The site on ParE, a plasmid stabilization system protein from Rhodobacterales, posed a mixed chemical problem. Its helices presented aliphatic and aromatic side chains among glutamates and glutamines, next to a loop near the N terminus. A binder had to cover the nonpolar surface without stranding the polar groups around it.

Target sequence: MAAYHLTVSAEADVVGIWQYTAGTWSEAQAQIYHAELQTCFSRLAAGPFRSFEDVAPGLRSCRVGRHVVFWLAAAGEVPQVIAVLHERMDIFSRLADRLKATK

Starting binder, a nanobody: QVQLVESGGGPVEAGGSLRLSCAASGRTFSIRSMAWFRQAPGKEREFLSVLYLRVEYTSIADSVKGRFTMSRDPAKITVYLQMNGLKPEDTAVYYCAAVRSVVFGGRLTPSVVDDWGQGTQVTVSS

Folding the sequences together gives this model.
């Protein structure tokens, strides 16, 4: 059983980050950065987090490099990552759209 | 419990083309990406291409860029490798691969592969 799941939108976020970082820096630097993202995802269930219970039940975040990872925590389920957003984005607006897509 | 079946290999003359197919069956809902690798005699498996099934992204190795193209059937879990301008050094066993977790980056190593096909031989004569 995987340690986490990515929604389709979160998967697209990660692919977009790869395309940007590989094109802007280098493939080698993009691989290093994405190894950090992978490590973060693997530790979501047990690691530190910022709670956004006021926004949605079980909503949490943590920072990885220049990005913030948002996931939903639920009893008996692995973390469901719904967004990986750059720190300079309009995070609240984008997060609201993602929460509608998850239902 | 994913089974991968490659087809389309065989002998071909240098400069020719082949189209490989890989059909996935079994618990295919768990597959996140599919990839092509090849292994020439006495060498390690070489990454060629990866296609993500849930997002629009395909990557191809520099060594075959411009000659090989990866695509998929939109209706089913079947992927293709179109190989043009074949050279004797393309002679190898070609393997289909499936990955059930989201693996980041534009290239894969064999260690992240969850399911392999049995492979199909491509032999390019001069």
């Amino acid at each position: 059983m995987a340690a986490y799941h990515l929604t389709v939108s979160a998967e697209a976020d990660v692919v977009g980050i790869w395309q940007y970082t590989a094109g802007t820096w280098s493939e080698a630097q993009a691989q290093i950065y994405h190894a950090e993202l992978q490590t973060c995802f693997s530790r979501l269930a047990a690691g530190p987090f910022r709670s956004f219970e006021d926004v949605a039940p079980g909503l949490r975040s943590c920072r990885v490099g220049r990005h913030v990872v948002f996931w939903l925590a639920a009893a008996g389920e692995v973390p469901q990552v719904i967004a990986v957003l750059h720190e300079r984005m309009d995070i609240f607006s984008r997060l609201a759209d993602r929460l509608k897509a998850t239902k | 419990q994913v089974q991968l079946v490659e087809s389309g290999g065989g002998p071909v003359e240098a400069g020719g083309s082949l189209r490989l197919s890989c059909a996935a069956s079994g618990r295919t809902f768990s597959i996140r990406s599919m990839a092509w690798f090849r292994q020439a005699p006495g060498k390690e498996r070489e990454f060629l291409s990866v296609l993500y099934l849930r997002v629009e992204y395909t990557s191809i190795a520099d060594s075959v860029k411009g000659r090989f193209t990866m695509s998929r059937d939109p209706a089913k879990i079947t992927v293709y490798l179109q190989m043009n301008g074949l050279k004797p050094e393309d002679t190898a066993v070609y393997y289909c691969a499936a990955v059930r977790s989201v693996v980041f980056g534009g290239r894969l190593t064999p260690s992240v592969v969850d399911d392999w096909g049995q492979g199909t031989q491509v032999t390019v004569s001069s």

All structures and binding outcomes here were predicted by computer, and none was measured. Residues are numbered sequentially along each chain, without an antibody numbering scheme.

At the start, the binder's CDR2 lay along the first target helix. Its Y52, V55 and Y57 covered the stretch from E11 to Q19, while its R54 reached the target's L6, V8 and E11. From CDR3, V102 met the target's L6 and E11, and F104 met L6, V14 and H34. Each trial made replacements in the template, the best design up to that point.

## Trial 1: V102I/R107Q

Against the starting template, the V102I/R107Q variant lost on predicted affinity. In CDR3, V102 had rested against the target's L6 and E11, and R107 had grazed E27 and Q31. The variant could not be placed reliably on the target. Extra bulk at 102 or the loss of a positive charge near E27 might have been responsible, and neither replacement was kept.

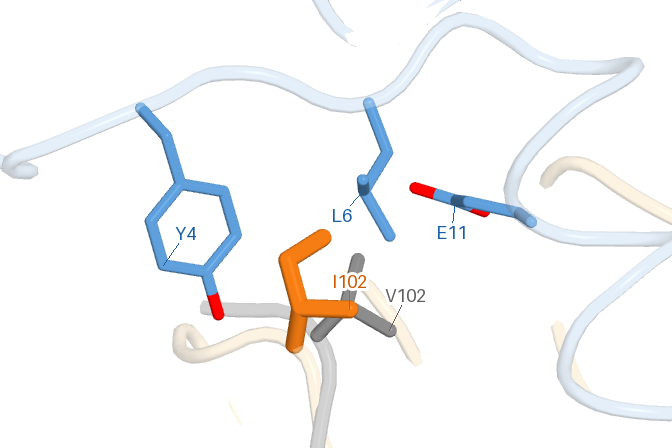
V102I beside target Y4, L6 and E11, with the old side chain in gray, the new one in orange and target residues in blue. Dashes in these pictures mark polar contacts in a single prediction; the description keeps to bonds found in a majority of the models.

## Trial 2: R32Y/Y52F

The complex formed with the binder bearing R32Y/Y52F was predicted to be far tighter than with the template. In CDR1, R32 had only brushed the target's E11, whereas Y32 lay against it and hydrogen-bonded to the backbone of L6. In CDR2, F52 kept the old tyrosine's contact with target V15. The binder's F104 also gained contact with W18 and a backbone hydrogen bond to H34.

A new polar anchor and a less polar ring beside a valine both made chemical sense, though this trial could not divide the credit. Both replacements entered the template.

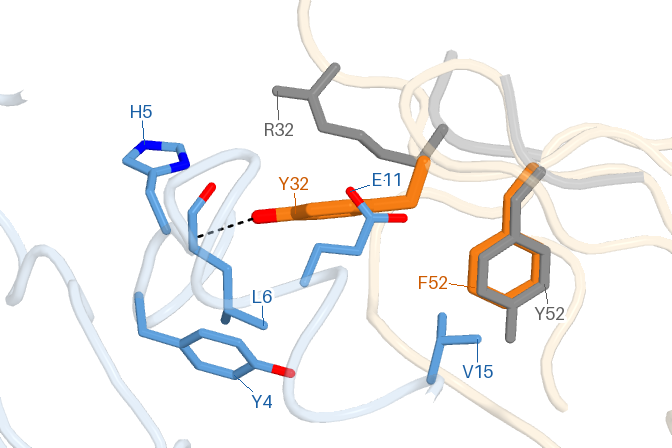
R32Y/Y52F with target Y4, H5, L6, E11 and V15.

## Trial 3: S101R

Within the binder, the S101R change greatly increased predicted affinity. The CDR3 serine had lightly touched the target's Y4, and the longer arginine grazed both Y4 and Q38. Elsewhere, binder Y32 settled against L6 and V102 against E11, while F104 lost its backbone hydrogen bond to H34. The arginine's own contacts were too faint to explain so large a gain, which may have come from a reseating of the loops. R101 was carried forward.

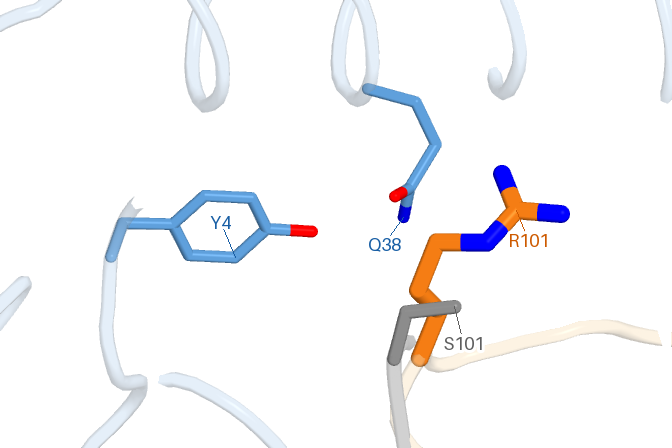
S101R with target Y4 and Q38.

## Trial 4: V55K

The V55K variant fell far behind the template in predicted affinity. In CDR2, V55 had nestled against the target's E11, A12 and V15, and with lysine no dependable binding mode emerged. A nearby glutamate might seem to invite a positive charge, but the surface under the valine was largely nonpolar and probably suited a compact hydrocarbon better.

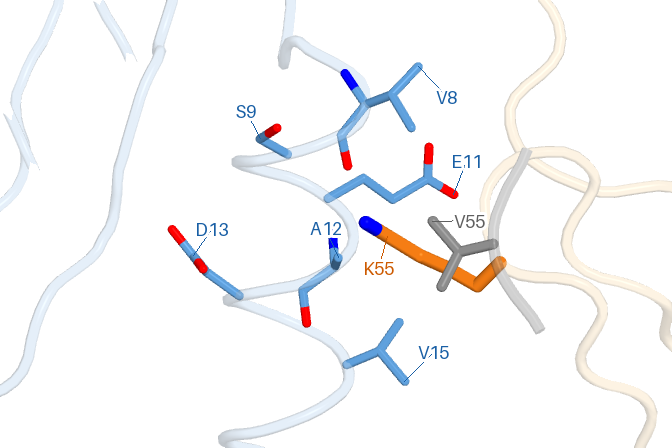
V55K laid onto the earlier design's pose, with target V8, S9, E11, A12, D13 and V15.

## Trial 5: Y32W/R101K/G105N

With Y32W/R101K/G105N, the complex was expected to be far looser than with the template, and its geometry was uncertain. Tryptophan removed the hydroxyl with which binder Y32 probably engaged the target's L6 backbone. Lysine kept the charge at 101 but shortened its reach toward Y4 and Q38, and asparagine added a side chain where G105 had skimmed W18 and Q31. Any of these could have caused the loss.

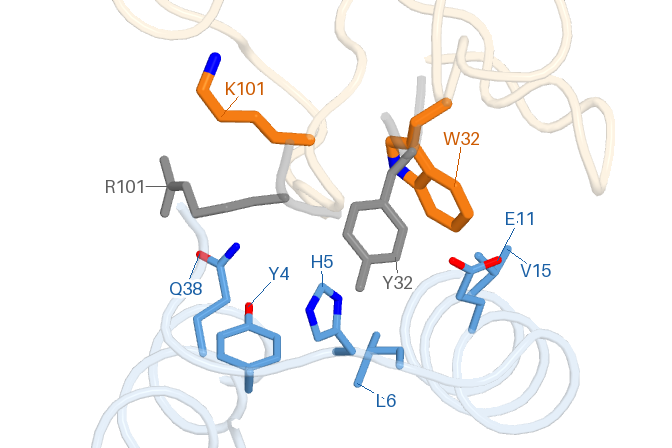
Y32W and R101K with target Y4, H5, L6, E11, V15 and Q38.

## Trial 6: F104H

The F104H change sharply decreased the binder's predicted affinity. F104 had lain among the target's V14, V15, W18 and H34, with a backbone hydrogen bond to Q31. Histidine retained only a glancing contact with H34, suggesting that a smaller, polar ring served this hydrophobic patch poorly.

The wider interface shifted too. Binder Y32 and V102 lost contact with E11, and V102 gave up a backbone hydrogen bond to H34 while meeting Y4. Binder R107 gained a salt bridge to target E27, but binder D62 came near that same negative charge.

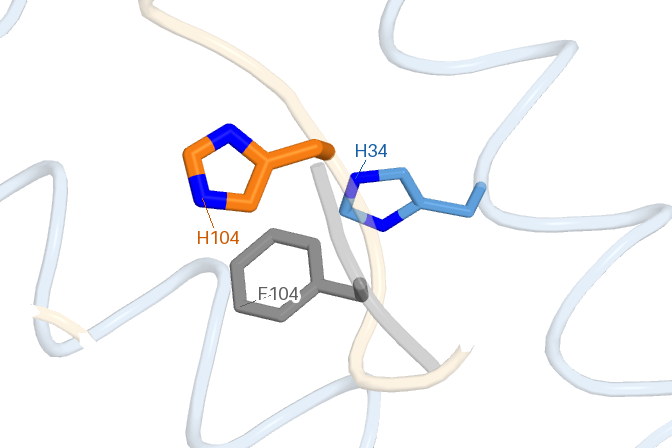
F104H with target H34, the old binder laid onto the new pose.

## Trial 7: R54L/Y57L

Compared with the template, R54L/Y57L lost heavily on predicted affinity. In CDR2, R54 had formed a salt bridge with the target's E11, hydrogen-bonded to the L6 backbone and leaned on V8, while Y57 had covered V15. The variant had no trustworthy placement. Leucine could supply neither of the arginine's polar interactions, a plausible cause, although the effect of Y57L was not separated.

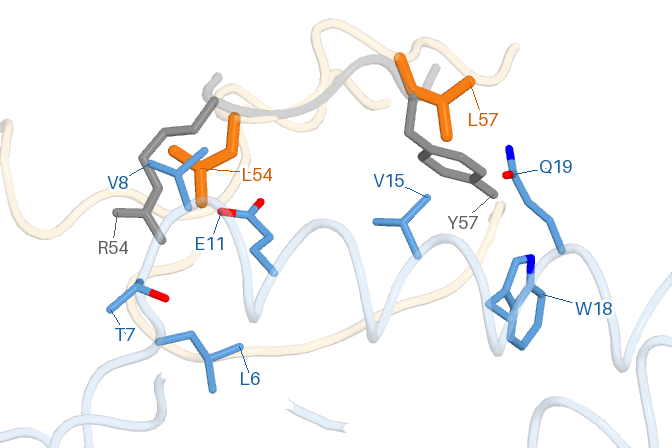
R54L/Y57L laid onto the earlier design's pose, with target L6, T7, V8, E11, V15, W18 and Q19.

## Trial 8: R54N

The binder bearing R54N was predicted to form a much looser complex than the template did. Asparagine still touched the target's V8, but the salt bridge to E11 and the hydrogen bond to L6 were gone. This single replacement suggested that polarity alone was insufficient at 54, since a short, neutral amide could not stand in for the long, charged arginine.

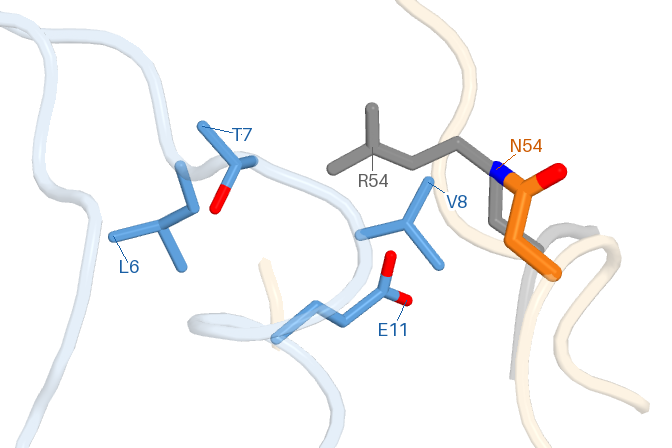
R54N with target L6, T7, V8 and E11.

## Trial 9: V55D

In the binder, V55D greatly reduced computed affinity and left the binding mode unresolved. Aspartate would have put a negative charge beside the target's E11 and over the nonpolar A12 and V15. Since lysine had also fared badly, the likelier common problem was placing any charge where valine had supplied hydrophobic contact.

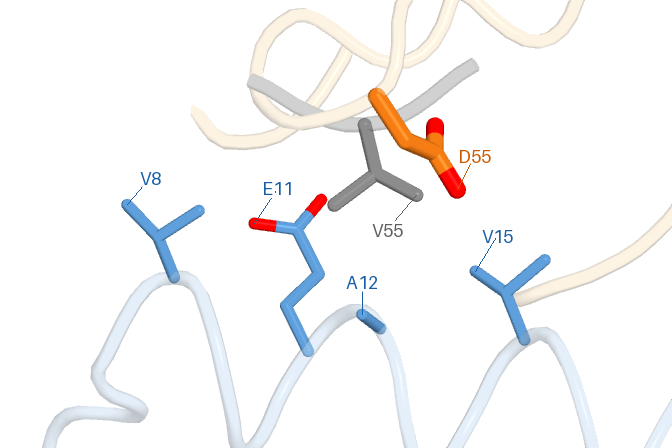
V55D laid onto the earlier design's pose, with target V8, E11, A12 and V15.

## Trial 10: F52S/V103P

Against the template, F52S/V103P lost by a wide margin on predicted affinity, and no reliable complex was obtained. Serine removed the ring that had covered the target's V15. Proline replaced a valine that only brushed H34, but it could have constrained the CDR3 backbone next to F104. The two effects could not be told apart.

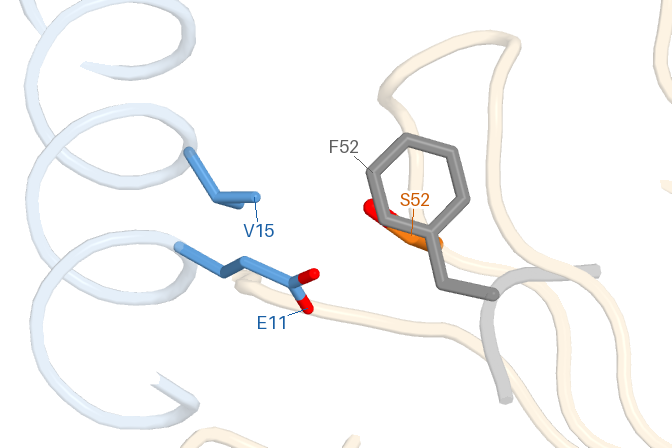
F52S with target E11 and V15.

## Trial 11: Y32L/R54L/Y57F

The complex with Y32L/R54L/Y57F was predicted to be far weaker than the template's, with no settled arrangement. The leucines removed the side chains through which binder positions 32 and 54 had hydrogen-bonded to the target's L6 backbone, along with the salt bridge to E11. Y57F kept a ring available for V15, but its own effect could not be read alongside those losses.

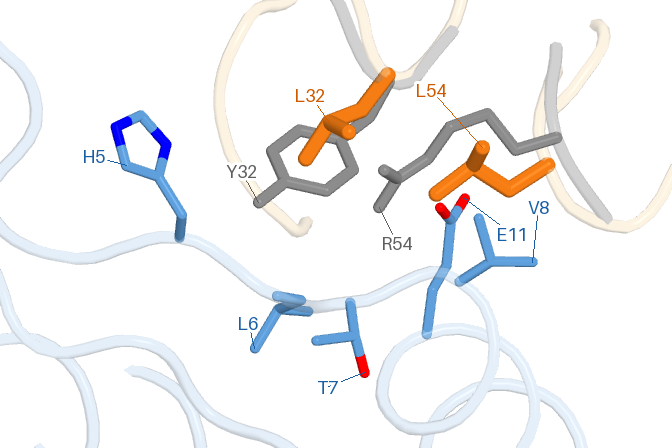
R54L and Y32L laid onto the earlier design's pose, with target H5, L6, T7, V8 and E11.

## Trial 12: R54K

The R54K change steeply lowered the binder's predicted affinity. Although lysine preserved the positive charge, the variant could not be positioned with confidence. Arginine's broad guanidinium group could apparently engage the target's E11 and L6 backbone at once, which lysine's single amine would struggle to do. Together with R54N, this pointed to a need for both charge and shape.

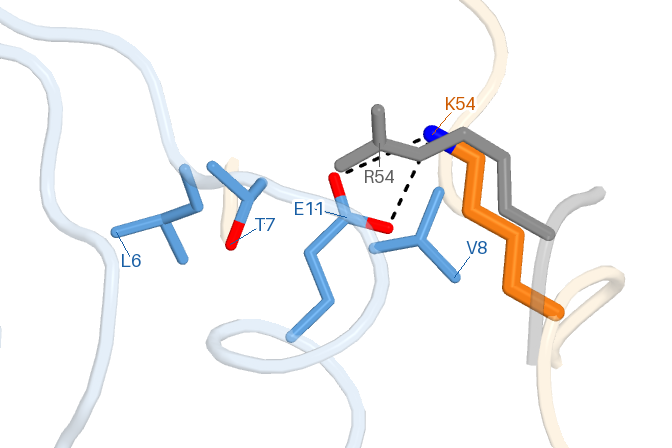
R54K with target L6, T7, V8 and E11.

## Trial 13: G105R

The G105R variant trailed the template by far in predicted affinity, and its placement was uncertain. The CDR3 glycine had passed close to the target's W18 and Q31. There may have been no room for a large side chain, or the loop may have needed glycine's backbone freedom to present F104.

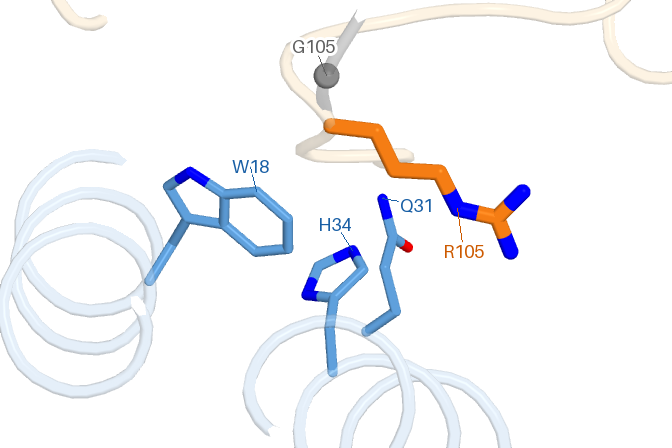
G105R laid onto the earlier design's pose, with target W18, Q31 and H34.

## Trial 14: F52Y

With F52Y, the complex was expected to be much looser than with the template. Restoring the original tyrosine added just a hydroxyl to the ring that met target V15, yet no dependable binding mode remained. The starting design had accommodated this tyrosine, so the penalty seemed to depend on context. Perhaps the interface with Y32 and R101 left the hydroxyl without room or a partner.

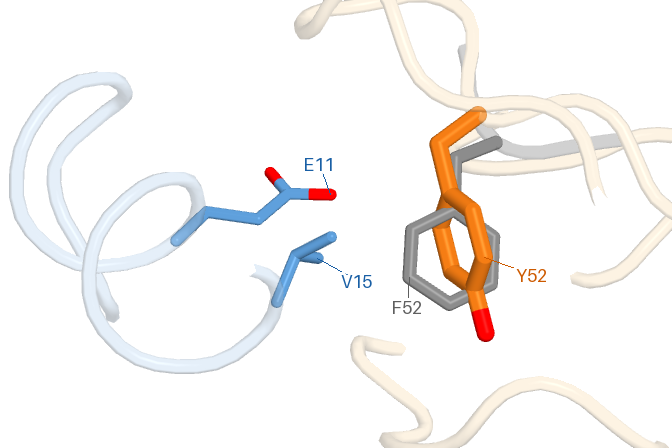
F52Y with target E11 and V15.

## Trial 15: Y32L/R54K

Within the binder, Y32L/R54K caused a large drop in predicted affinity, again without a reliable placement. Both altered side chains had engaged the target's L6 backbone and E11. Because R54K had been very damaging alone, this trial said little about leucine at 32.

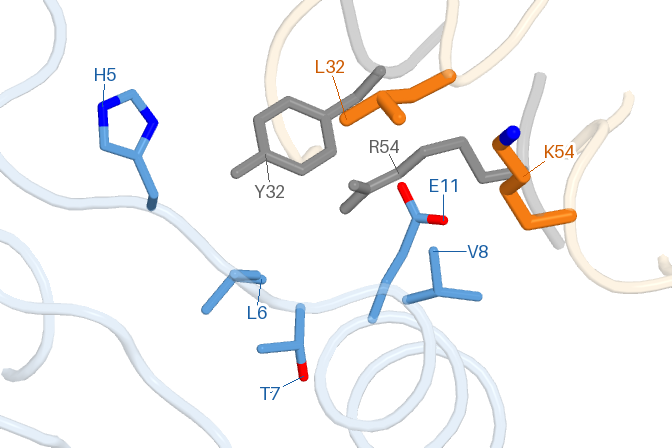
Y32L/R54K with target H5, L6, T7, V8 and E11.

## Trial 16: F104M

Against the template, F104M roughly tied on predicted affinity. Methionine kept contact with the target's V15, W18 and H34, preserved the backbone hydrogen bond to Q31 and added one to H34. It no longer met V14, which binder V102 now touched. Set beside F104H, this suggested that nonpolar bulk mattered more than aromaticity. With no clear gain, the template kept F104.

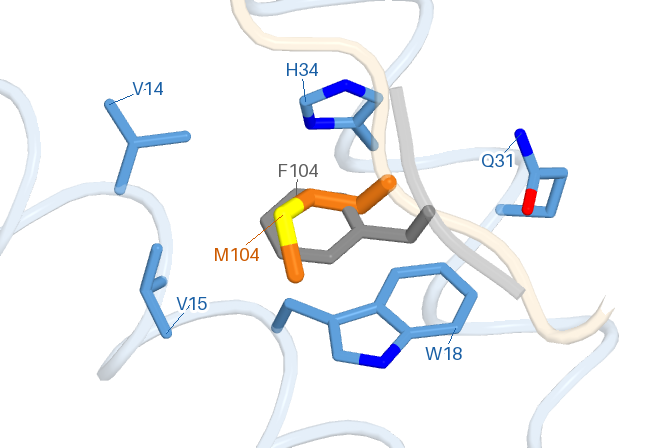
F104M with target V14, V15, W18, Q31 and H34.

## Trial 17: Y32H/V55G/R101G

The binder bearing Y32H/V55G/R101G was predicted to hold the target far more loosely than the template did, in no well-defined position. Histidine shortened the reach from 32 to the target's L6 backbone. The glycines removed the side chains facing E11, A12 and V15 from 55, and Y4 and Q38 from 101. They may also have loosened the loops, and no single replacement could be blamed.

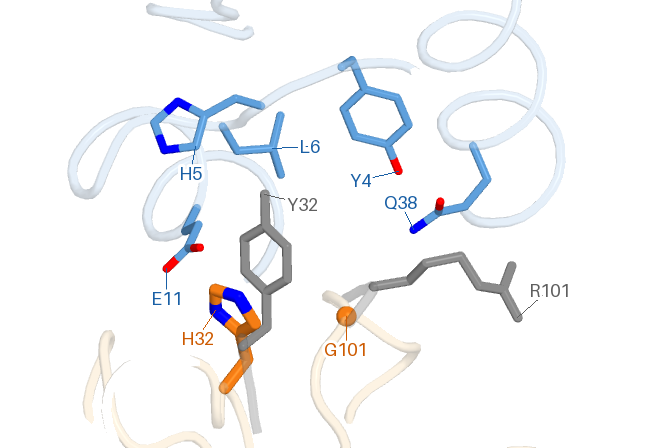
Y32H and R101G with target Y4, H5, L6, E11 and Q38.

## Trial 18: Y32F/F104I

The Y32F/F104I change greatly decreased computed affinity and left the complex's geometry in doubt. Phenylalanine at 32 lacked the hydroxyl for a hydrogen bond to the target's L6. Isoleucine at 104 remained nonpolar, but its branched shape might have fitted among V14, V15, W18 and H34 less well than phenylalanine or methionine. Either explanation remained possible.

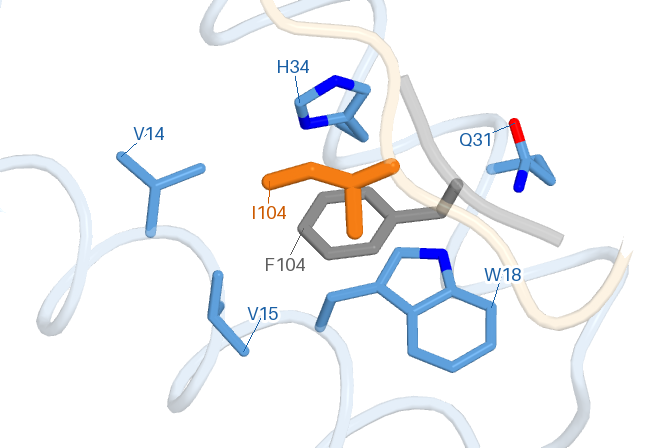
F104I with target V14, V15, W18, Q31 and H34.

## Trial 19: E56S/G106S/V112R

Against the template, E56S/G106S/V112R won on predicted affinity. In CDR2, E56 had brushed the target's V15, and serine brushed Q19 as well. In CDR3, S106 made light contact with W18 and E27 where glycine had made no lasting contact, while position 112 had no stable target contact before or after. Binder R107 came to rest against Q31, and V102 lost contact with E11.

Removing an acid and adding a base may have suited a site bearing E11 and E27, but these modest contacts did not identify the cause. All three replacements were kept.

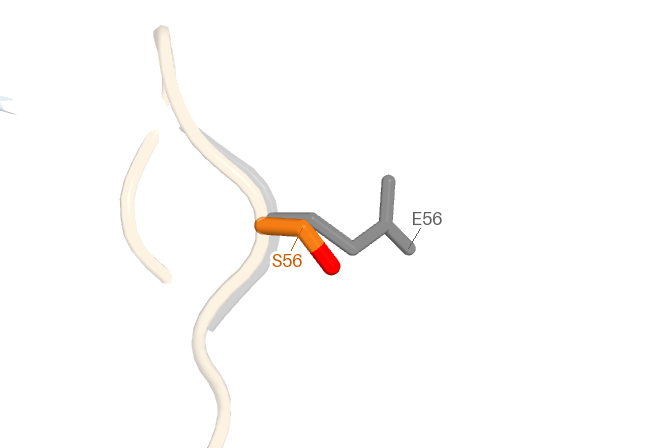
E56S, with no target residue close enough to be drawn.

## What this target wants from a binder

The best design carried R32Y/Y52F/E56S/S101R/G106S/V112R. It was predicted to bind far more tightly than the start, through a confidently modelled interface.

Final sequence: QVQLVESGGGPVEAGGSLRLSCAASGRTFSIYSMAWFRQAPGKEREFLSVLFLRVSYTSIADSVKGRFTMSRDPAKITVYLQMNGLKPEDTAVYYCAAVRRVVFGSRLTPSRVDDWGQGTQVTVSS

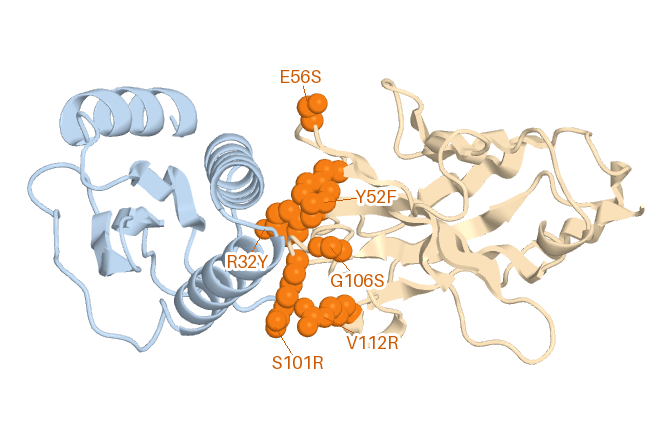
The whole final complex, with the target in pale blue, the binder in pale orange and the side chains that differ from the start as orange spheres.

The predictions favored polar anchors at the target's L6 backbone and E11. Binder R54 engaged both, and neither asparagine nor lysine could substitute for it. Binder Y32 also hydrogen-bonded to L6, though it was only ever changed alongside other positions.

Along the helices, the predictions favored nonpolar contact: a compact valine at binder position 55 over target E11 and A12, phenylalanine at 52 with Y57 against V15, and phenylalanine or methionine at 104 against V15, W18 and H34. In the final complex, binder V102 lay against H34 and made backbone hydrogen bonds to H34 and Q38, while R107 met Q31. Arginine was strongly preferred to serine at 101 despite its faint contacts, and S56, S106 and R112 were supported only as a group.

The predictions argued against replacing R54, placing either charge at 55, restoring the hydroxyl at 52, putting a polar ring at 104 or introducing a bulky arginine at 105.